Target, a tellurite resistance TerB family protein from an unclassified Microcoleus (possibly a single domain): MSEQQQSDENLLSQGEPKKPLIFNSLSRAEAFAAIALAAIASDGYFTNTETRTIFLVLSRMKLFEGYSELQIKSVLDNLLQFLKQHGTEAFVNSAKEFLSPELQATAFAVSVDLVLSDGVLHKKEEKFLADLQHVLGVSDETADQLIHAMLIKNRG

Starting design, an 85-residue minibinder: NPDEYEVSEKQLALIEEFADRFEKRGETAAADAQREGARDLRRAKAAGDPRRQKALWEATFNDGANLVKDPAFREEYIREFRAVQ

Predicted complex (target, then binder):
């Protein structure tokens, strides 16, 4: 087993309730940005176009009041290194601890919007959203409503 | 130690004091973040959740520091929050 494969196996959510947090300290904005980053950087990379998309979505939120596009990009660049090093599951599980349940639900809604930006729900995206729903504690009813709404919204 | 952390009433009182001080100075975003932080921390404390208390304390501190626009007020905020620990 390579170090990468061993790391991925150790980051699975099942049976790992006492894993150390990978973040010592985050703001709510940084933790929220981490969840959004996980939604678009499934392959461990993101483009300038994806950075712009996340910026447009996040900049409308009070949580990011006073953040410039360059500051958000800097936050996302730093967070991407943690995502690559620790894998999506550990990254999301650690970041969520810095968010209230209400903000966790909001982060899920934003992630659905980002994931479904092309108006189609692919199988890999369906699995990601189901895993994220579980981690963020979002009910099946709320998740179904959000997915349905964003599919409608993003058809254009 | 995040598994044994419990936020103190002094820490909560400081957050609530700064919410009022931020509001009076027109630092509305920082004030809102402090009030939300206090609410979330009280909920996590009541639930006996040490990891969330530690994380939410750090998030509330960082939100205030990042959102306050007046540099002198930011320095005062940081100083007082470090002293309460």
């Amino acid at each position: 087993m390579s170090e990468q494969q061993q790391s991925d196996e150790n980051l699975l959510s099942q049976g790992e309730p006492k894993k150390p947090l990978i973040f010592n300290s985050l703001s709510r904005a940084e933790a929220f940005a981490a969840i959004a980053l996980a939604a678009i950087a499934s392959d461990g990379y993101f483009t300038n176009t994806e950075t712009r998309t996340i910026f447009l979505v996040l900049s409308r939120m009070k949580l990011f009041e006073g953040y410039s596009e360059l500051q958000i990009k800097s936050v996302l660049d730093n967070l991407l290194q943690f995502l690559k090093q620790h894998g999506t599951e550990a990254f999301v599980n650690s970041a969520k601890e810095f968010l209230s349940p209400e903000l966790q639900a909001t982060a899920f809604a934003v992630s659905v919007d980002l994931v479904l930006s092309d108006g189609v729900l692919h199988k890999k995206e369906e699995k990601f959203l189901a895993d994220l729903q579980h981690v963020l504690g979002v009910s099946d009813e709320t998740a179904d409503q959000l997915i349905h709404a964003m599919l409608i919204k993003n058809r254009g | 130690n995040p598994d044994e952390y419990e936020v103190s009433e002094k820490q909560l009182a400081l957050i609530e004091e700064f919410a009022d001080r931020f509001e009076k100075r027109g630092e509305t975003a920082a004030a809102d973040a402090q009030r939300e932080g206090a609410r979330d921390l009280r909920r996590a404390k009541a639930a006996g959740d040490p990891r969330r208390q530690k994380a939410l304390w750090e998030a509330t501190f960082n939100d205030g520091a990042n959102l306050v626009k007046d540099p002198a007020f930011r320095e005062e905020y940081i100083r007082e929050f470090r002293a309460v620990q």

The site included the target's S25 to R28 stretch and a patch from E97 to E102. The binder met it mainly through helix 3, with helix 2 reaching E102. All structures and binding outcomes here were computed, not measured, and may be mistaken.

## Variant 1

The starting design served as the template, the best design so far. T to N at position 60 replaced a helix 3 residue with no steady target contact. The ranking stayed about the same, and the template was kept. N60 found no partner either, though some contacts shifted elsewhere.

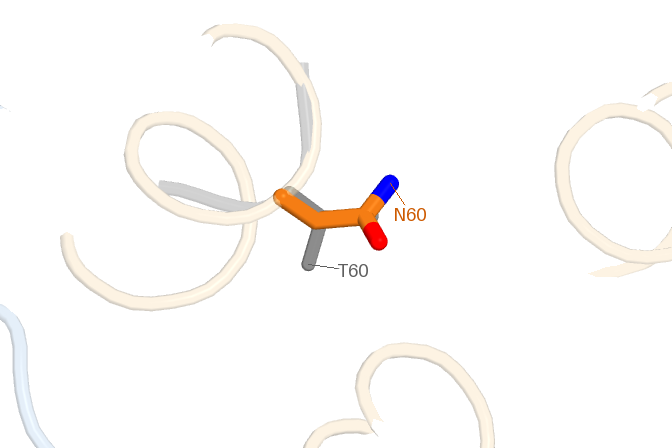
T to N at position 60, with no target residue close enough to draw; close-ups show old side chains gray, new ones orange and target residues blue. These views use one predicted model apiece and draw its polar contacts as dashes; only those that persist from model to model count as bonds in the text.

## Variant 2

A to H at position 59 changed a helix 3 residue resting against the target's S27 and F98. The variant ranked far worse and could not be placed reliably. A ring probably did not fit where a methyl group had.

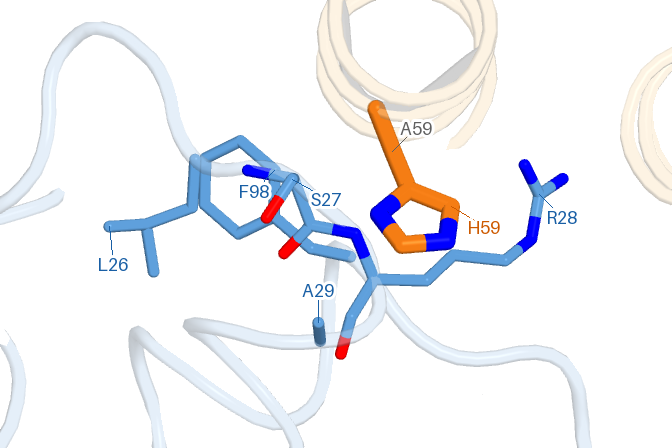
A to H at position 59, overlaid on the earlier pose beside target L26 to A29 and F98.

## Variant 3

E to K at position 58 reversed the charge of a helix 3 residue that touched and hydrogen-bonded to target S25. Predicted binding was worse. K58 still lay against S25 but bonded to the target's N24 backbone instead, apparently a poorer arrangement.

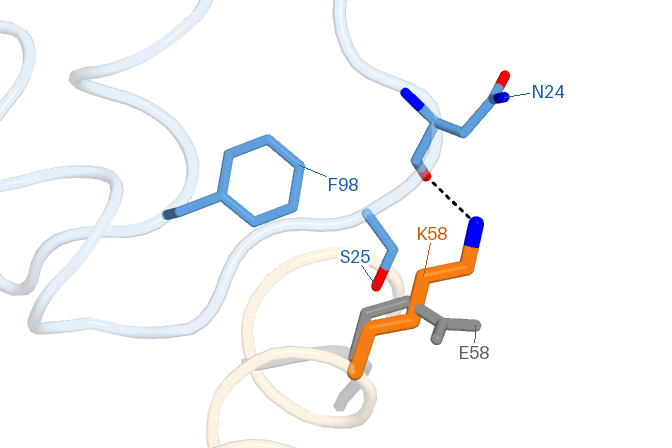
E to K at position 58, with target N24, S25 and F98.

## Variant 4

In helix 3, N to Q at position 62 lengthened an amide that hydrogen-bonded to target S25 and the L26 backbone and contacted L26 and S27. This variant ranked better and became the template. Q62 kept the packing without either bond, while binder N66 gained hydrogen bonds to target S27 and E30. Those may have outweighed the losses, which included binder R52's salt bridge to target E97.

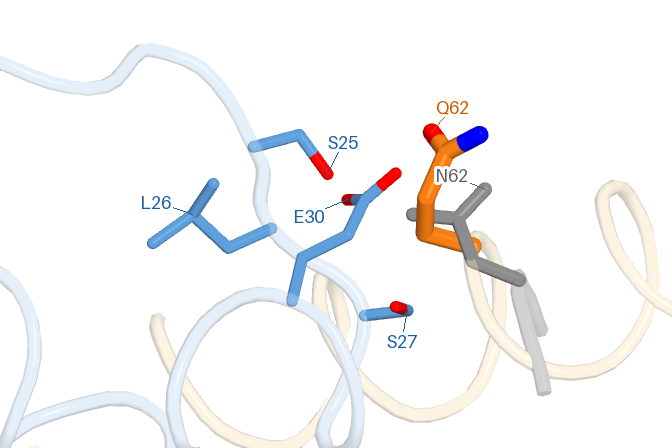
N to Q at position 62, with target S25, L26, S27 and E30.

## Variant 5

R to F at position 43 replaced the helix 2 residue that formed a salt bridge with target E102. The variant was predicted to bind far worse. No dependable pose emerged, plausibly because a neutral ring could not pair with the carboxylate.

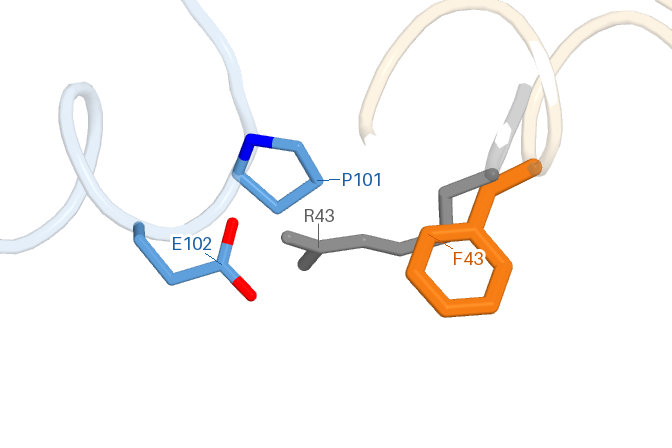
R to F at position 43, with target P101 and E102.

## Variant 6

R to G at position 52 removed a helix 3 side chain hydrogen-bonded to the target's L99 backbone. The result ranked far worse. G52 made no lasting contact, and binder E58 lost its backbone bond to target S25. Losing a positive charge near the acidic patch may have mattered, as may glycine's tendency to loosen helices.

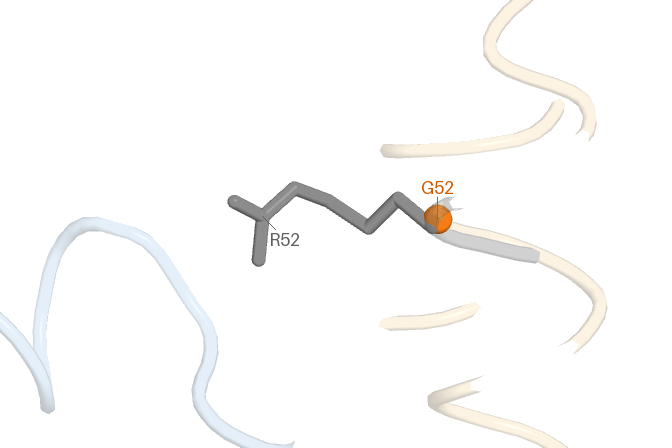
R to G at position 52, the old binder overlaid on the new pose, with no target residue close enough to draw.

## Variant 7

L to F at position 67 enlarged a helix 3 residue nestled against target G66 and Y67. It ranked worse. F67 only grazed target E65, and binder N66 lost its bonds to S27 and E30, suggesting that the ring unsettled this end of the helix.

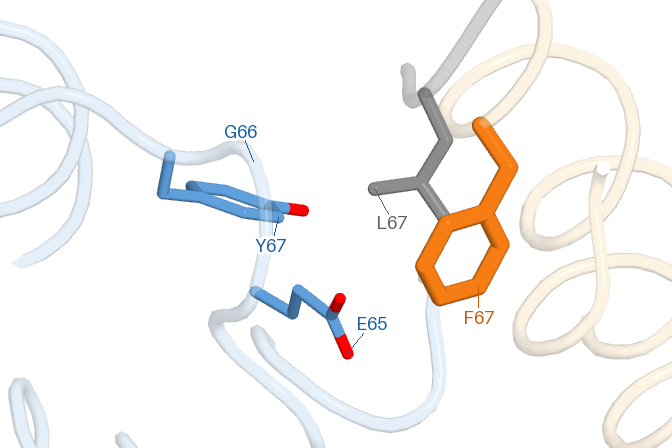
L to F at position 67, with target E65, G66 and Y67.

## Variant 8

Two replacements came together, Q to N at position 62 and N to R at position 66. Q62 had contacted target L26 and S27, and N66, also in helix 3, had hydrogen-bonded to S27, E30 and Y67. The pair was predicted to bind far worse. The pose shifted: N62 regained its original bonds, R66 bonded to Y67 and the E65 backbone, and binder L67 lost its packing. Arginine may have been too long, but its effect was not isolated.

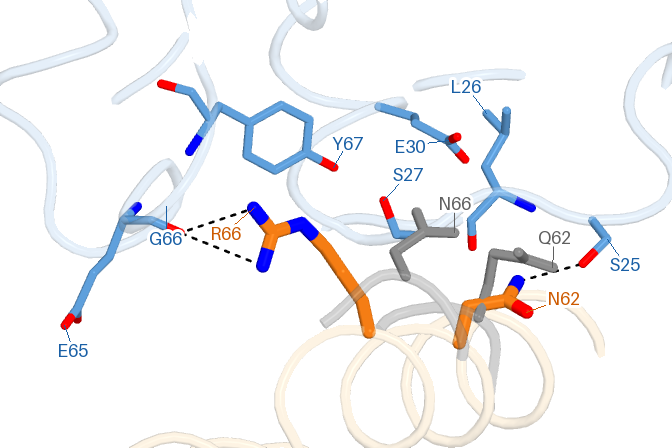
Q to N at position 62 and N to R at position 66, with target S25 to S27, E30 and E65 to Y67.

## Variant 9

L to Y at position 56 changed a helix 3 residue that only brushed target E97 to S100. With better predicted binding, this became the template. Y56 lay against F98, L99 and S100, probably covering surface that leucine hardly reached. Binder N66 gained a backbone bond to target Q71, while binder R52 lost its bond to L99.

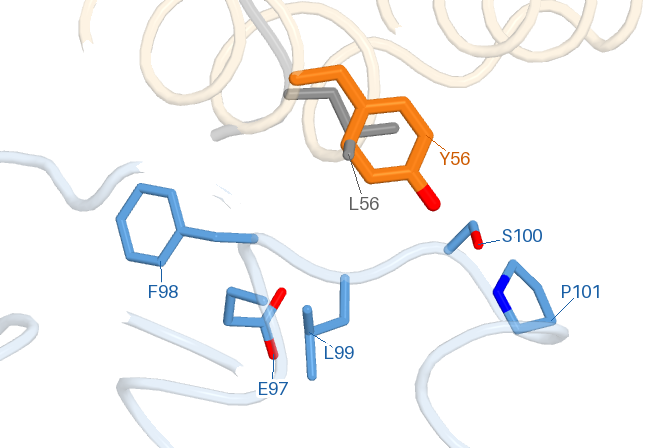
L to Y at position 56, with target E97 to P101.

## Variant 10

R to E at position 52 reversed the charge of a residue now leaning on target P101. The variant ranked far worse. E52 touched the target's L56 instead, outside the original site. Repulsion from target E97 and E102 was a possible cause.

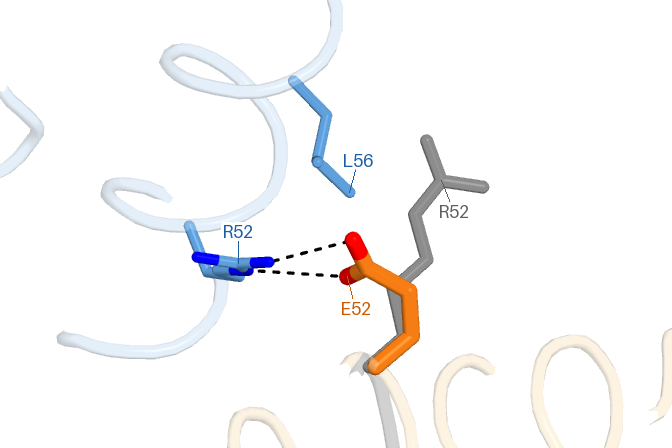
R to E at position 52, the old binder overlaid on the new pose, with the target's own R52 and L56.

## Variant 11

K to L at position 69 replaced a loop residue hydrogen-bonded to the target's G66 backbone. The ranking was worse. L69 had no steady contact, likely because its side chain could not donate that bond, and binder N66 lost its link to Q71.

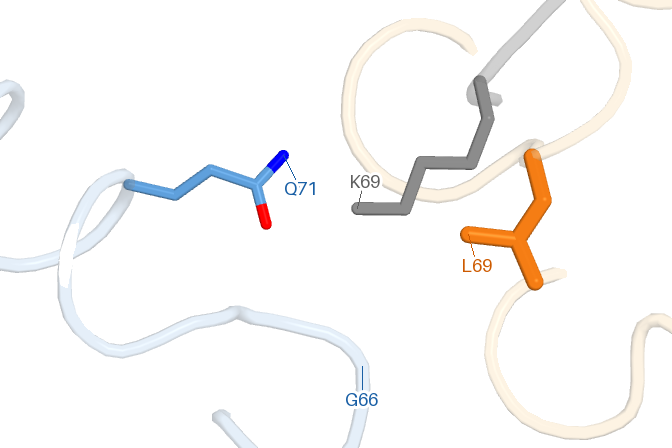
K to L at position 69, with target G66 and Q71.

## Variant 12

N to F at position 66 replaced the amide bonded to target S27, E30 and Y67. Binding was predicted to be far worse. F66 settled against Y67, Q71 and V75 without hydrogen bonds, so nonpolar contact seemed a poor substitute for the polar network.

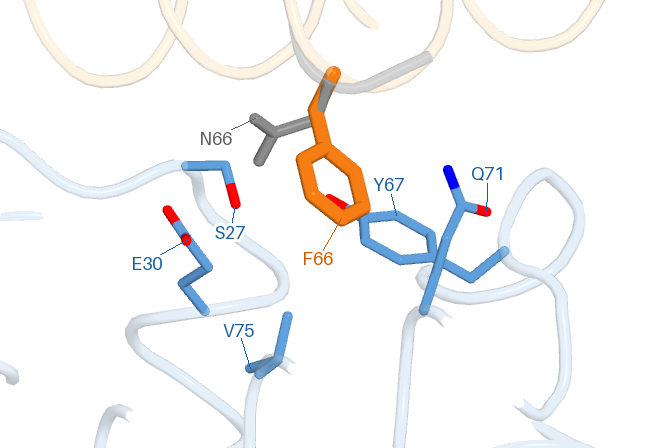
N to F at position 66, with target S27, E30, Y67, Q71 and V75.

## Variant 13

R to G at position 43 removed the side chain paired with target E102. This ranked far worse and gave no trustworthy pose. Phenylalanine had done the same, pointing to the lost salt bridge more than to size.

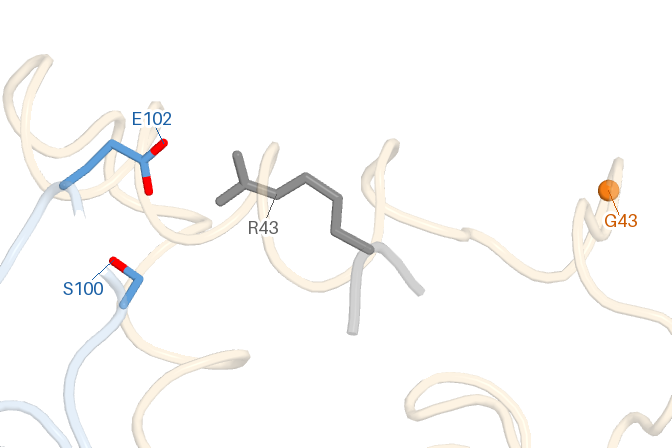
R to G at position 43, overlaid on the earlier pose beside target S100 and E102.

## Variant 14

A to K at position 55 lengthened a helix 3 residue sitting against target E97 and F98. The variant was predicted to bind far worse. K55 touched the same two residues, with no salt bridge to E97. Crowding was possible, but the contacts did not explain the drop.

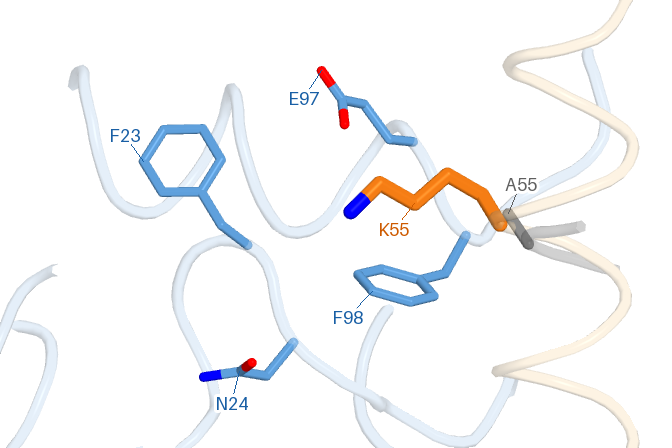
A to K at position 55, with target F23, N24, E97 and F98.

## Variant 15

D to E at position 3 accompanied Q to N at position 62. D3, in a loop, had no steady target contact, while Q62 touched L26 and S27 and by now hydrogen-bonded to S25. The pair ranked better and became the template. Neither position changed partners, leaving the gain unexplained and attributable to neither replacement alone.

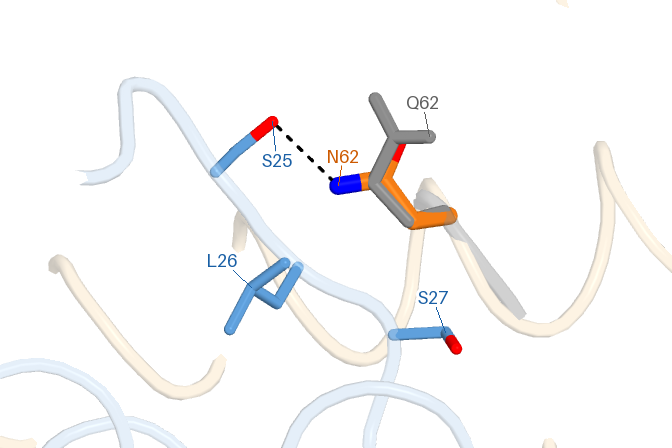
Q to N at position 62, with target S25, L26 and S27.

## The final design

Variant 15 was the best overall: NPEEYEVSEKQLALIEEFADRFEKRGETAAADAQREGARDLRRAKAAGDPRRQKAYWEATFNDGANLVKDPAFREEYIREFRAVQ

It ranked far better than the start, with a confidently predicted interface. It carried D to E at position 3 and L to Y at position 56, with position 62 back to N.

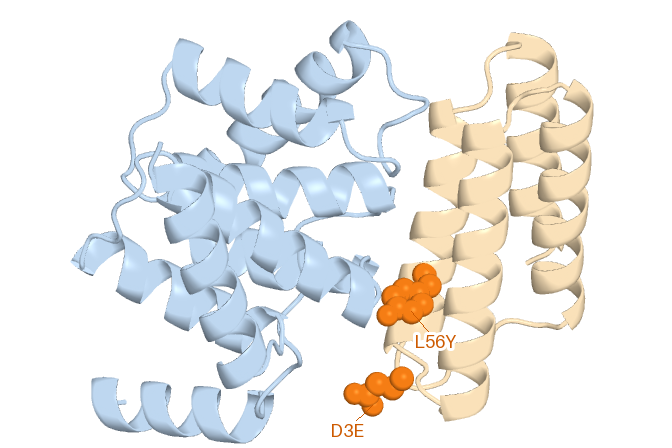
The final complex, target pale blue and binder pale orange, with side chains differing from the start as orange spheres.

## What the target wanted

The predictions favored arginine at binder positions 43 and 52, by the target's E102 and P101. Around target F98 they favored alanine at 55 and 59, and tyrosine at 56, which finally also hydrogen-bonded to the L99 backbone.

They preferred asparagine at 66 for target S27, E30 and Y67, glutamate at 58, leucine at 67 and lysine at 69. The better amide at 62 appeared to depend on context. Binder D40 and D63 formed salt bridges with target R28 in the final model, but were never varied.

The changes to avoid were removing either arginine, adding bulk at 55, 59 or 67, reversing the charge at 58, and making 66 or 69 nonpolar.